The target, a class II aldolase/adducin family protein from Alphaproteobacteria: MELEIERTSLITATQTLDASGMNVGTTGNISVRTTGGMLITPTGIATSALRPEQMVGMQLDGSWDAAFRPSSEWEMHAEIYKAFPEAGAVVHAHPDHCVALSCLREPLPLFHYMVAGFGGDDVRCSGYALFASSELAKVAVVALKDRTACLLANHGMIAYGGDLDTALIRTIKLETLARQYLLARSAGTPVLIEGSEIPAIRGRYKNYGQQK

The starting design, a 69-residue minibinder: MSRRDDLDDLQAEKANIVERFRAVLARRRNSSDPDDPEDRARFFRELDRVLDEWEEVEMEIEAFEERRQ

The two are predicted to dock like this:
Amino acid sequence: MELEIERTSLITATQTLDASGMNVGTTGNISVRTTGGMLITPTGIATSALRPEQMVGMQLDGSWDAAFRPSSEWEMHAEIYKAFPEAGAVVHAHPDHCVALSCLREPLPLFHYMVAGFGGDDVRCSGYALFASSELAKVAVVALKDRTACLLANHGMIAYGGDLDTALIRTIKLETLARQYLLARSAGTPVLIEGSEIPAIRGRYKNYGQQK
Amino acid sequence: MSRRDDLDDLQAEKANIVERFRAVLARRRNSSDPDDPEDRARFFRELDRVLDEWEEVEMEIEAFEERRQ
């Protein structure tokens, strides 16, 4: 079977994220970049029923010639790969705290230093677009400019990485931070770290040759 | 530590952290009672620890690569 390792990795990733509460299920989708395009999870097949032959190889223009239909949100993945050459894997899921924050249409702000690891002083929330639409792909790419993750308004989240493990870790990291942020909001007004502190946060790792 | 002077050492540390990440997630996936409060608390504690370690090594790799450019 062509790309058997990649197909198996997508299945394991989907199972792992669902067992971790990330809610990929039948409505979320995961892909990896390939030489000719991408390999993406199929539409409408339960996580427990996934088999390697059901992963769909596609060109980024949307063409495929496999027996199974790709995720209805394939265009969002394809547009991310076109816009961000460094992206090797993309995760779209509906974990509870990311979904809740997306329903506020608010960014995840720099309330915790780890937010800076996504590329800036926040994780943006996209504009609203109908699920599975070309417009959803457009608003996702906009929200991902200079960021490796975003919220999708009234919907869920996207995270990407140079490889599948990084995309998975960022998915779990984003949900963890979203939960902590919402807990902080429920207890009071979070005091944010100023974006001007980002160079200092990064400076702890720039002191080349200093041993710890 | 010489690991800050050698990208290969940082990449090896990252690979080890990723394997531990996979192990934490595999134990969660294979849990016989994932809703048990103690099992759930252990999972999140282990997860938080590995996330912190991953973030640190990832920032160190980024800083190393920026110095080489």
């Amino acid at each position: 079977m062509e790309l058997e390792i990649e197909r198996t990795s997508l299945i394991t990733a989907t199972q792992t994220l669902d067992a971790s509460g990330m809610n990929v299920g039948t409505t979320g989708n995961i892909s990896v970049r390939t030489t000719g395009g991408m390999l993406i999870t199929p539409t409408g097949i339960a996580t427990s029923a996934l088999r390697p032959e059901q992963m769909v190889g596609m060109q980024l223009d949307g063409s495929w010639d496999a027996a199974f239909r790709p995720s209805s949100e394939w265009e969002m993945h394809a547009e991310i790969y076109k816009a961000f050459p460094e992206a090797g894997a993309v995760v779209h899921a509906h974990p509870d705290h990311c979904v809740a924050l997306s329903c506020l249409r608010e960014p995840l702000p720099l309330f915790h230093y780890m937010v800076a690891g996504f590329g800036g002083d926040d994780v943006r929330c996209s504009g609203y677009a109908l699920f599975a639409s070309s417009e959803l792909a457009k608003v996702a790419v906009v929200a991902l400019k200079d960021r490796t993750a975003c919220l999708l308004a009234n919907h869920g989240m996207i995270a990407y990485g140079g490889d599948l493990d990084t995309a998975l870790i960022r998915t779990i990291k984003l949900e963890t931070l979203a939960r902590q942020y919402l807990l902080a909001r429920s207890a009071g007004t979070p005091v944010l770290i100023e974006g001007s502190e980002i160079p200092a946060i990064r400076g702890r790792y720039k002191n080349y040759g200093q041993q710890k | 530590m010489s690991r800050r002077d050698d990208l290969d050492d940082l990449q090896a540390e990252k690979a080890n952290i990723v394997e531990r990440f996979r192990a934490v997630l595999a134990r969660r996936r294979n849990s016989s009672d994932p809703d048990d409060p103690e099992d759930r608390a252990r999972f999140f504690r282990e997860l938080d620890r590995v996330l912190d370690e991953w973030e640190e090594v990832e920032m160190e790799i980024e800083a190393f690569e920026e110095r080489r450019q």

The binder laid two helices across a mostly helical site. At its center were the target's hydrophobic Ile169 and Ile172, bordered by Asp165, Thr166, Arg170 and Lys173. Target residues Gln15 to Ser20 formed one flank, while Met114 and the stretch around Tyr205 formed the other. All structures and binding changes described here were computed, and none was measured.

## Round 1: R28A/L47G/F64D

In silico, the R28A/L47G/F64D variant's affinity fell far below that of the starting design. The binder's Leu47 had rested against target Ile172, while Arg28 only grazed target Ala19 and Phe64 had no lasting partner. The variant could not be placed reliably. Glycine removes a hydrophobic side chain and tends to destabilize helices, which made L47G a plausible but unproven cause.

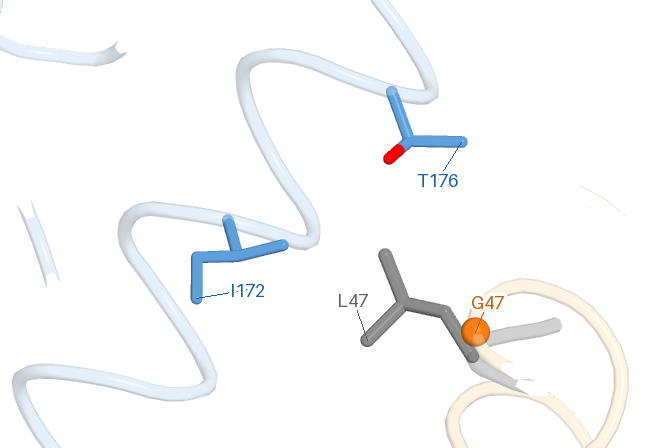
L47G beside target Ile172 and Thr176, with the old side chain in gray, the replacement in orange and target residues in blue. The close-ups each come from a single predicted structure, whose polar contacts are dashed; the description keeps to bonds found in a majority of the models.

## Round 2: F64W/R67Q

F64W/R67Q was worth a look because it left predicted binding about the same. Binder position 64 stayed out of the interface with either ring. Arg67 had hydrogen-bonded to the backbone of target Lys206, a residue that Gln67 only brushed, so that bond seemed dispensable. The starting design was kept.

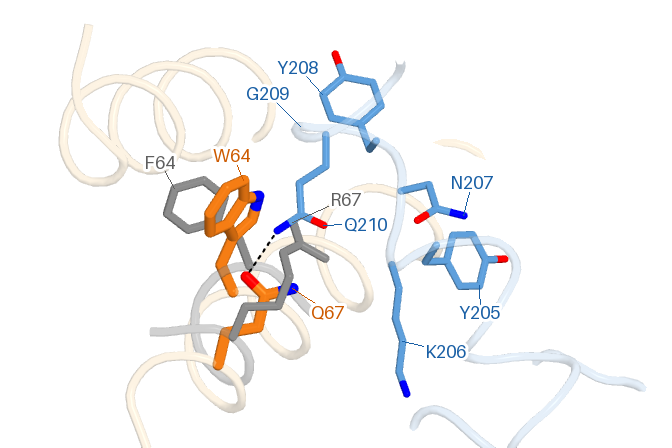
R67Q and F64W, shown with the target segment from Tyr205 to Gln210.

## Round 3: M1Y/F43T/E62Y

Once M1Y/F43T/E62Y was made, the predicted interaction was severely undermined. The binder's Glu62 had formed a salt bridge with target Arg202, Phe43 had skimmed target Ser20, and Met1 had made no persistent contact. Losing the charge pair or the bulk of Phe43 might have mattered, but there was no trustworthy bound structure to check.

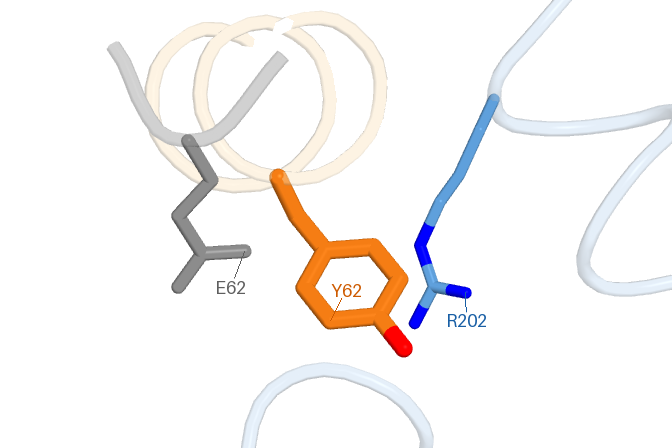
E62Y near target Arg202.

## Round 4: R22H/L25F/W54F

The R22H/L25F/W54F variant's computed affinity improved over the starting design. In the binder, Phe25 kept the leucine's contacts with target Thr16 and Ile172 and also reached Ser20, suggesting that a broader side chain suited this flank. His22 replaced the salt bridge to target Asp165 with a hydrogen bond, and Phe54 covered target Thr166 and Ile169 as tryptophan had.

Elsewhere, binder Glu58 gained a salt bridge to target Arg170, and binder Lys14 a hydrogen bond to target Thr166. No replacement could be credited alone, and all three were carried forward.

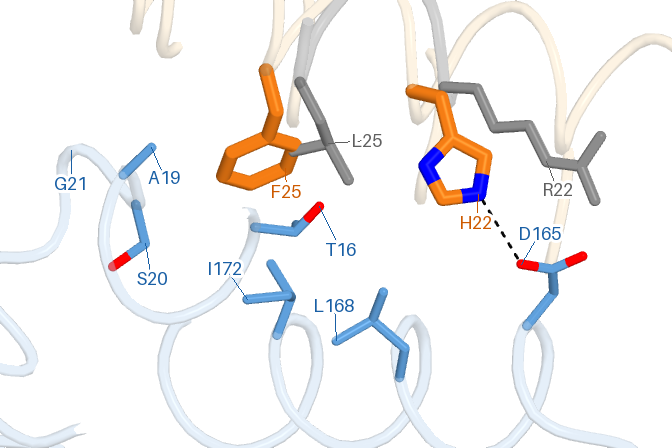
L25F and R22H with target residues including Thr16, Ser20, Asp165 and Ile172.

## Round 5: F21E/E56D

F21E/E56D deserved attention because it sharply impaired predicted binding relative to the best design so far. The binder's Phe21 had nestled among target Thr16, Leu168, Ile169 and Ile172, while Glu56 lay against target Tyr205. No dependable complex emerged afterward. Burying a carboxylate among hydrophobic residues is costly, so F21E was the likelier problem.

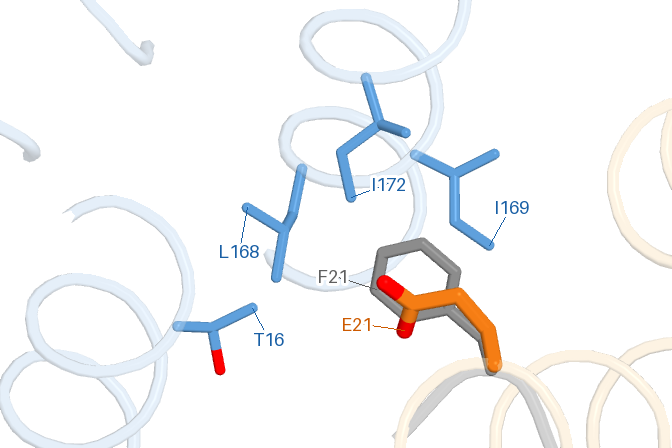
F21E among target Thr16, Leu168, Ile169 and Ile172.

## Round 6: M1F/R28Q

With M1F/R28Q in place, the modelled interaction stayed about as strong as in the best design so far. The binder's Met1 had touched target Lys212, and Arg28 had brushed target Ala19. Neither new residue held a contact, although binder Arg67 regained its bond to the backbone of target Lys206. Both positions looked peripheral, and the replacements were dropped.

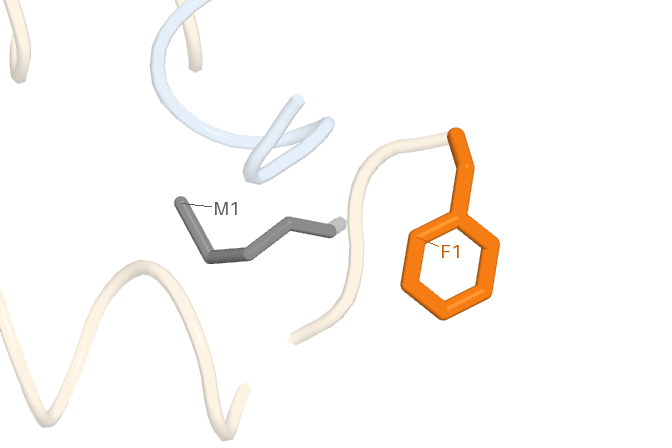
M1F, with the old binder overlaid on the new pose and no target residue near enough to draw.

## Round 7: F21I/F44Q/E55V

In silico, the F21I/F44Q/E55V variant's affinity declined relative to the best design so far. Of the target residues that Phe21 had covered, the binder's Ile21 retained only Ile169. Val55 still met target Met114 and Lys173 but could not form the glutamate's salt bridge, and position 44 remained marginal. The binder also shifted, separating its Val18 from target Asp165. Thinner coverage of the hydrophobic center may have contributed to the decline.

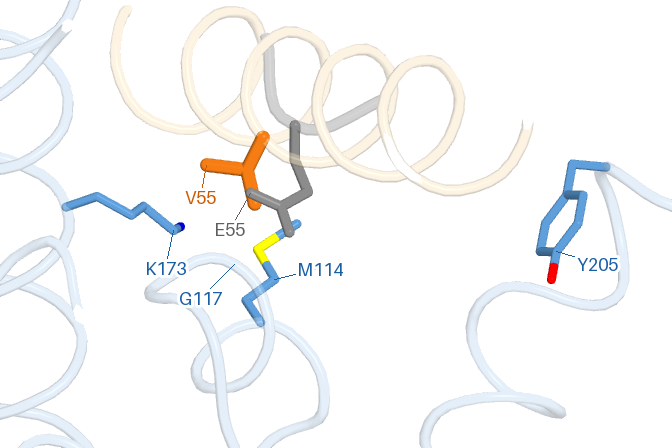
E55V with target Met114, Gly117, Lys173 and Tyr205.

## Round 8: S2H/F25H

S2H/F25H was instructive because it left predicted binding far weaker than in the best design so far. Binder position 2 engaged nothing before or after, which pointed toward position 25. There, histidine kept target Thr16 and hydrogen-bonded to Ser20, but lost Ile172. The new bond apparently did not compensate for a smaller, more polar ring.

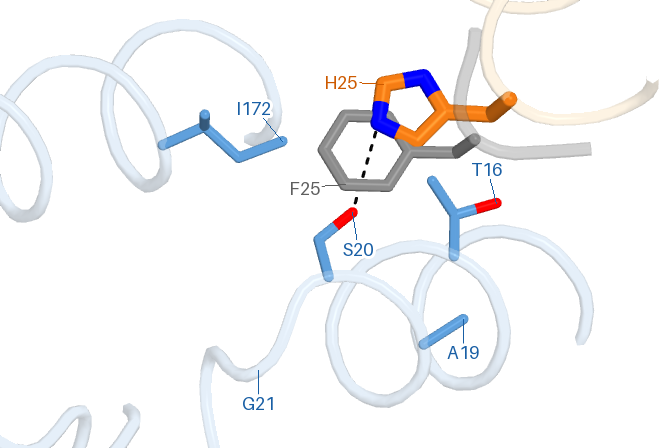
F25H with target Thr16, Ala19, Ser20, Gly21 and Ile172.

## Round 9: E55M/E56D

Once E55M/E56D was made, the predicted interaction was strengthened over the best design so far. The binder's Glu55 had touched target Met114 and paired with Lys173. Met55 instead lay against target Gly117, Phe118 and Lys173, a patch that seemed to suit a long, flexible, nonpolar chain. Position 56 moved from target Tyr205 to a hydrogen bond with Tyr113.

As the binder repositioned, its Asp52 picked up target Met114, and its Phe25 traded target Ile172 for Ala19. Both replacements were kept. The presence of E56D here also added to the suspicion of F21E in round 5.

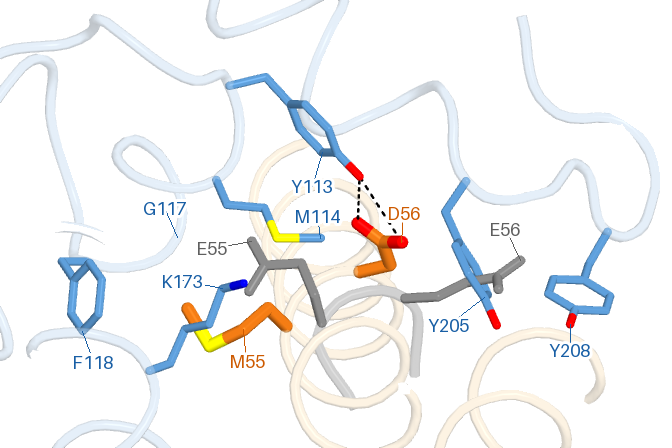
E55M and E56D with target residues including Tyr113, Gly117, Phe118, Lys173 and Tyr205.

## Round 10: H22N/M55Y/E62Q

The H22N/M55Y/E62Q variant's computed affinity dropped far below that of the best design so far. The binder's Asn22 lost the histidine's hydrogen bond to target Asp165, and Gln62 reduced the salt bridge with target Arg202 to a hydrogen bond. In a shifted pose, Tyr55 left target Phe118 and Lys173, reached Met114 and Tyr205, and bonded to the Tyr113 backbone. Any of these losses could have outweighed the new contacts.

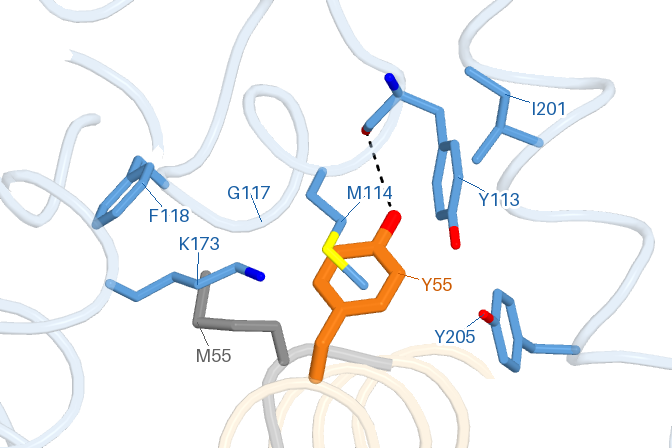
M55Y with target residues including Tyr113, Met114, Phe118 and Tyr205.

## Round 11: R29F/L51V/E60M

R29F/L51V/E60M merited a look because it improved predicted binding over the best design so far. The binder's Arg29 had by then lost its hold on the target, whereas Phe29 leaned on target Gln15 and Ala19. Val51 kept the leucine's contacts with target Ile169 and Ile172 and added Lys173. Met60 gave up a hydrogen bond to the backbone of target Lys206 but spanned both Tyr205 and Tyr208.

The binder resettled, bringing its Phe43, Phe44 and Leu47 against target Ala19, Ser20 and Ile172, respectively. Wider nonpolar coverage plausibly explained the gain, and all three replacements were carried forward.

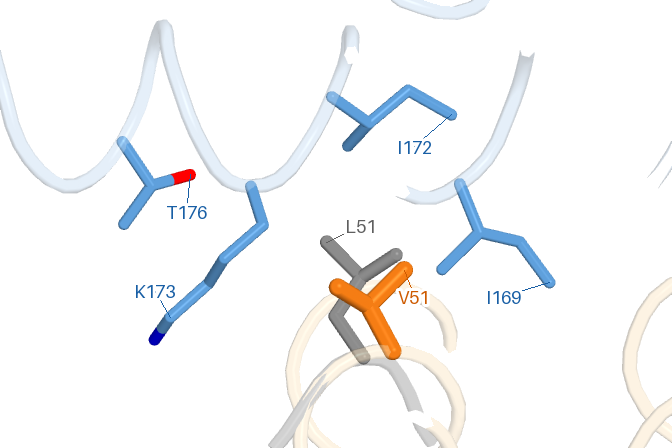
L51V with target Ile169, Ile172, Lys173 and Thr176.

## Round 12: E58Q/A63I

After E58Q/A63I, the modelled interaction was preserved at about the level of the best design so far. The binder's Ile63 added target Arg202 to the alanine's contacts with Tyr205 and Lys206. However, Gln58 lost the salt bridge to target Arg170, and binder Glu62 lost its bridge to Arg202. Gains and losses may have cancelled, and neither replacement was kept.

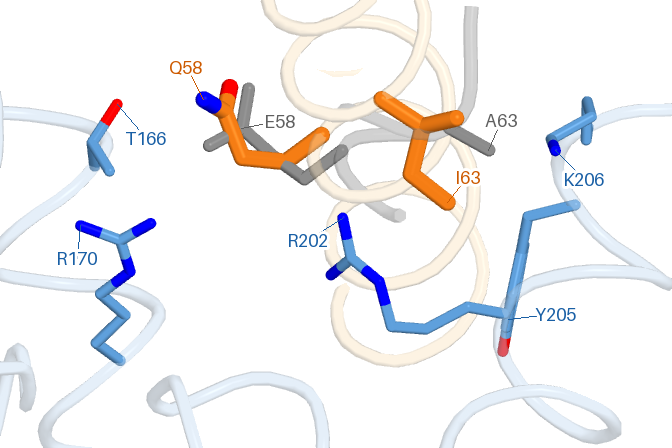
A63I and E58Q with target Thr166, Arg170, Arg202, Tyr205 and Lys206.

## Round 13: K14L/V51H

In silico, the K14L/V51H variant's affinity declined steeply from the best design so far. The binder's Lys14 had only grazed target Thr166, while Val51 had sat against target Ile169, Ile172 and Lys173. A larger, polar histidine probably fitted that central spot poorly, though no convincing binding arrangement was available to confirm it.

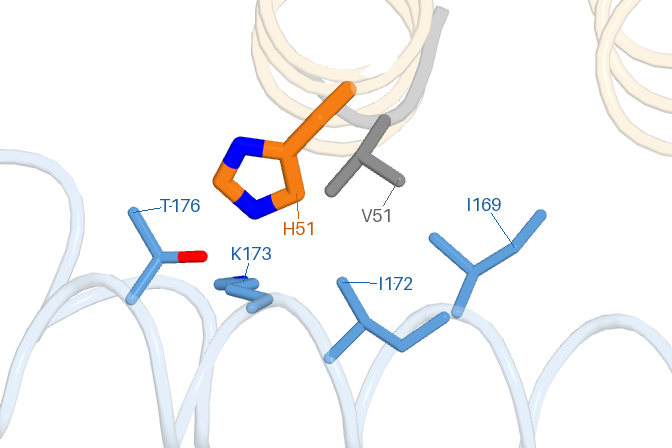
V51H with target Ile169, Ile172, Lys173 and Thr176.

## Round 14: V18M/F44I/F64V

V18M/F44I/F64V was informative because it impaired predicted binding compared with the best design so far. The binder's Met18 retained target Asp165 and added Ile169, and position 64 again had no partner. But Ile44 lost the phenylalanine's contact with target Ser20, and binder Phe25 came away from both Ala19 and Ser20. Loosening that flank likely cost more than the methionine offered.

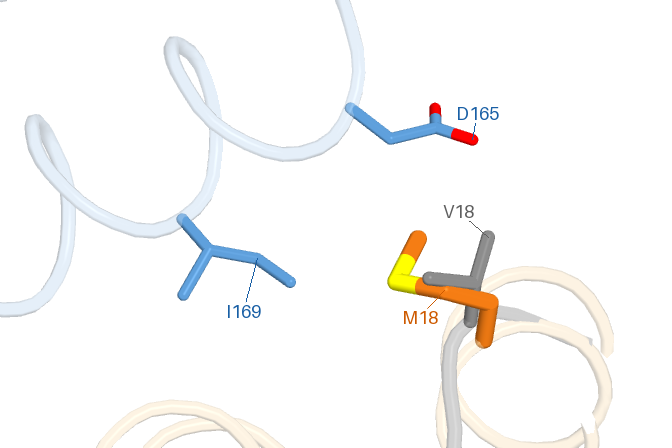
V18M beside target Asp165 and Ile169.

## Round 15: F25Y/E58F/A63P

Once F25Y/E58F/A63P was made, the predicted interaction was weaker than in the best design so far. The binder's Tyr25 hydrogen-bonded to target Ser20 but lost Ala19. Phe58 met target Thr166 at the expense of the Arg170 salt bridge. Pro63 lost the alanine's contacts with target Tyr205 and Lys206 and may have distorted its helix, while binder Asp56 left Tyr205 for target Tyr113 and Arg204. The individual costs could not be separated.

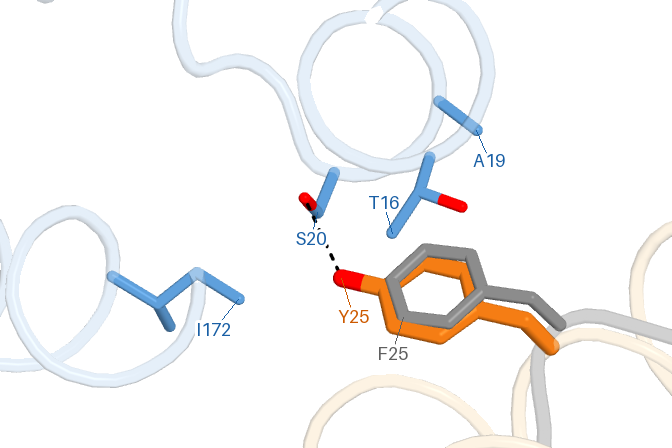
F25Y with target Thr16, Ala19, Ser20 and Ile172.

## The final design and what the predictions favored

The overall best came from round 11. It carried R22H/L25F/R29F/L51V/W54F/E55M/E56D/E60M and was predicted to bind far better than the starting design.

Its sequence: MSRRDDLDDLQAEKANIVERFHAVFARRFNSSDPDDPEDRARFFRELDRVVDEFMDVEMMIEAFEERRQ

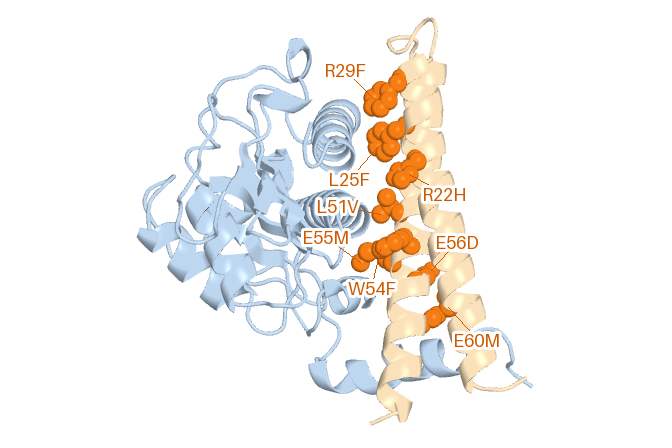
The final complex, with the target in pale blue, the binder in pale orange and side chains changed from the start as orange spheres.

The predictions favored a hydrophobic center, with binder Phe21, Leu47, Val51 and Phe54 covering the patch around target Ile169 and Ile172. On one flank they favored aromatic rings, with binder Phe25, Phe29, Phe43 and Phe44 gathered around target Ala19 and Ser20. On the other they favored flexible nonpolar chains, with binder Met55 against target Gly117 and Phe118, and Met60 against target Tyr205 and Tyr208.

Matched polar groups completed the interface. Binder His22 and Asp56 hydrogen-bonded to target Asp165 and Tyr205, while binder Glu58 and Glu62 paired with target Arg170 and Arg202. Binder positions 1, 2, 28 and 64 offered little direct contact.

Because replacements always came in groups, the lessons for single positions remained inferences. Within that limit, the predictions favored avoiding charged or polar side chains at binder positions 21, 25 and 51, smaller substitutes for the interface phenylalanines, and glycine or proline within the second helix.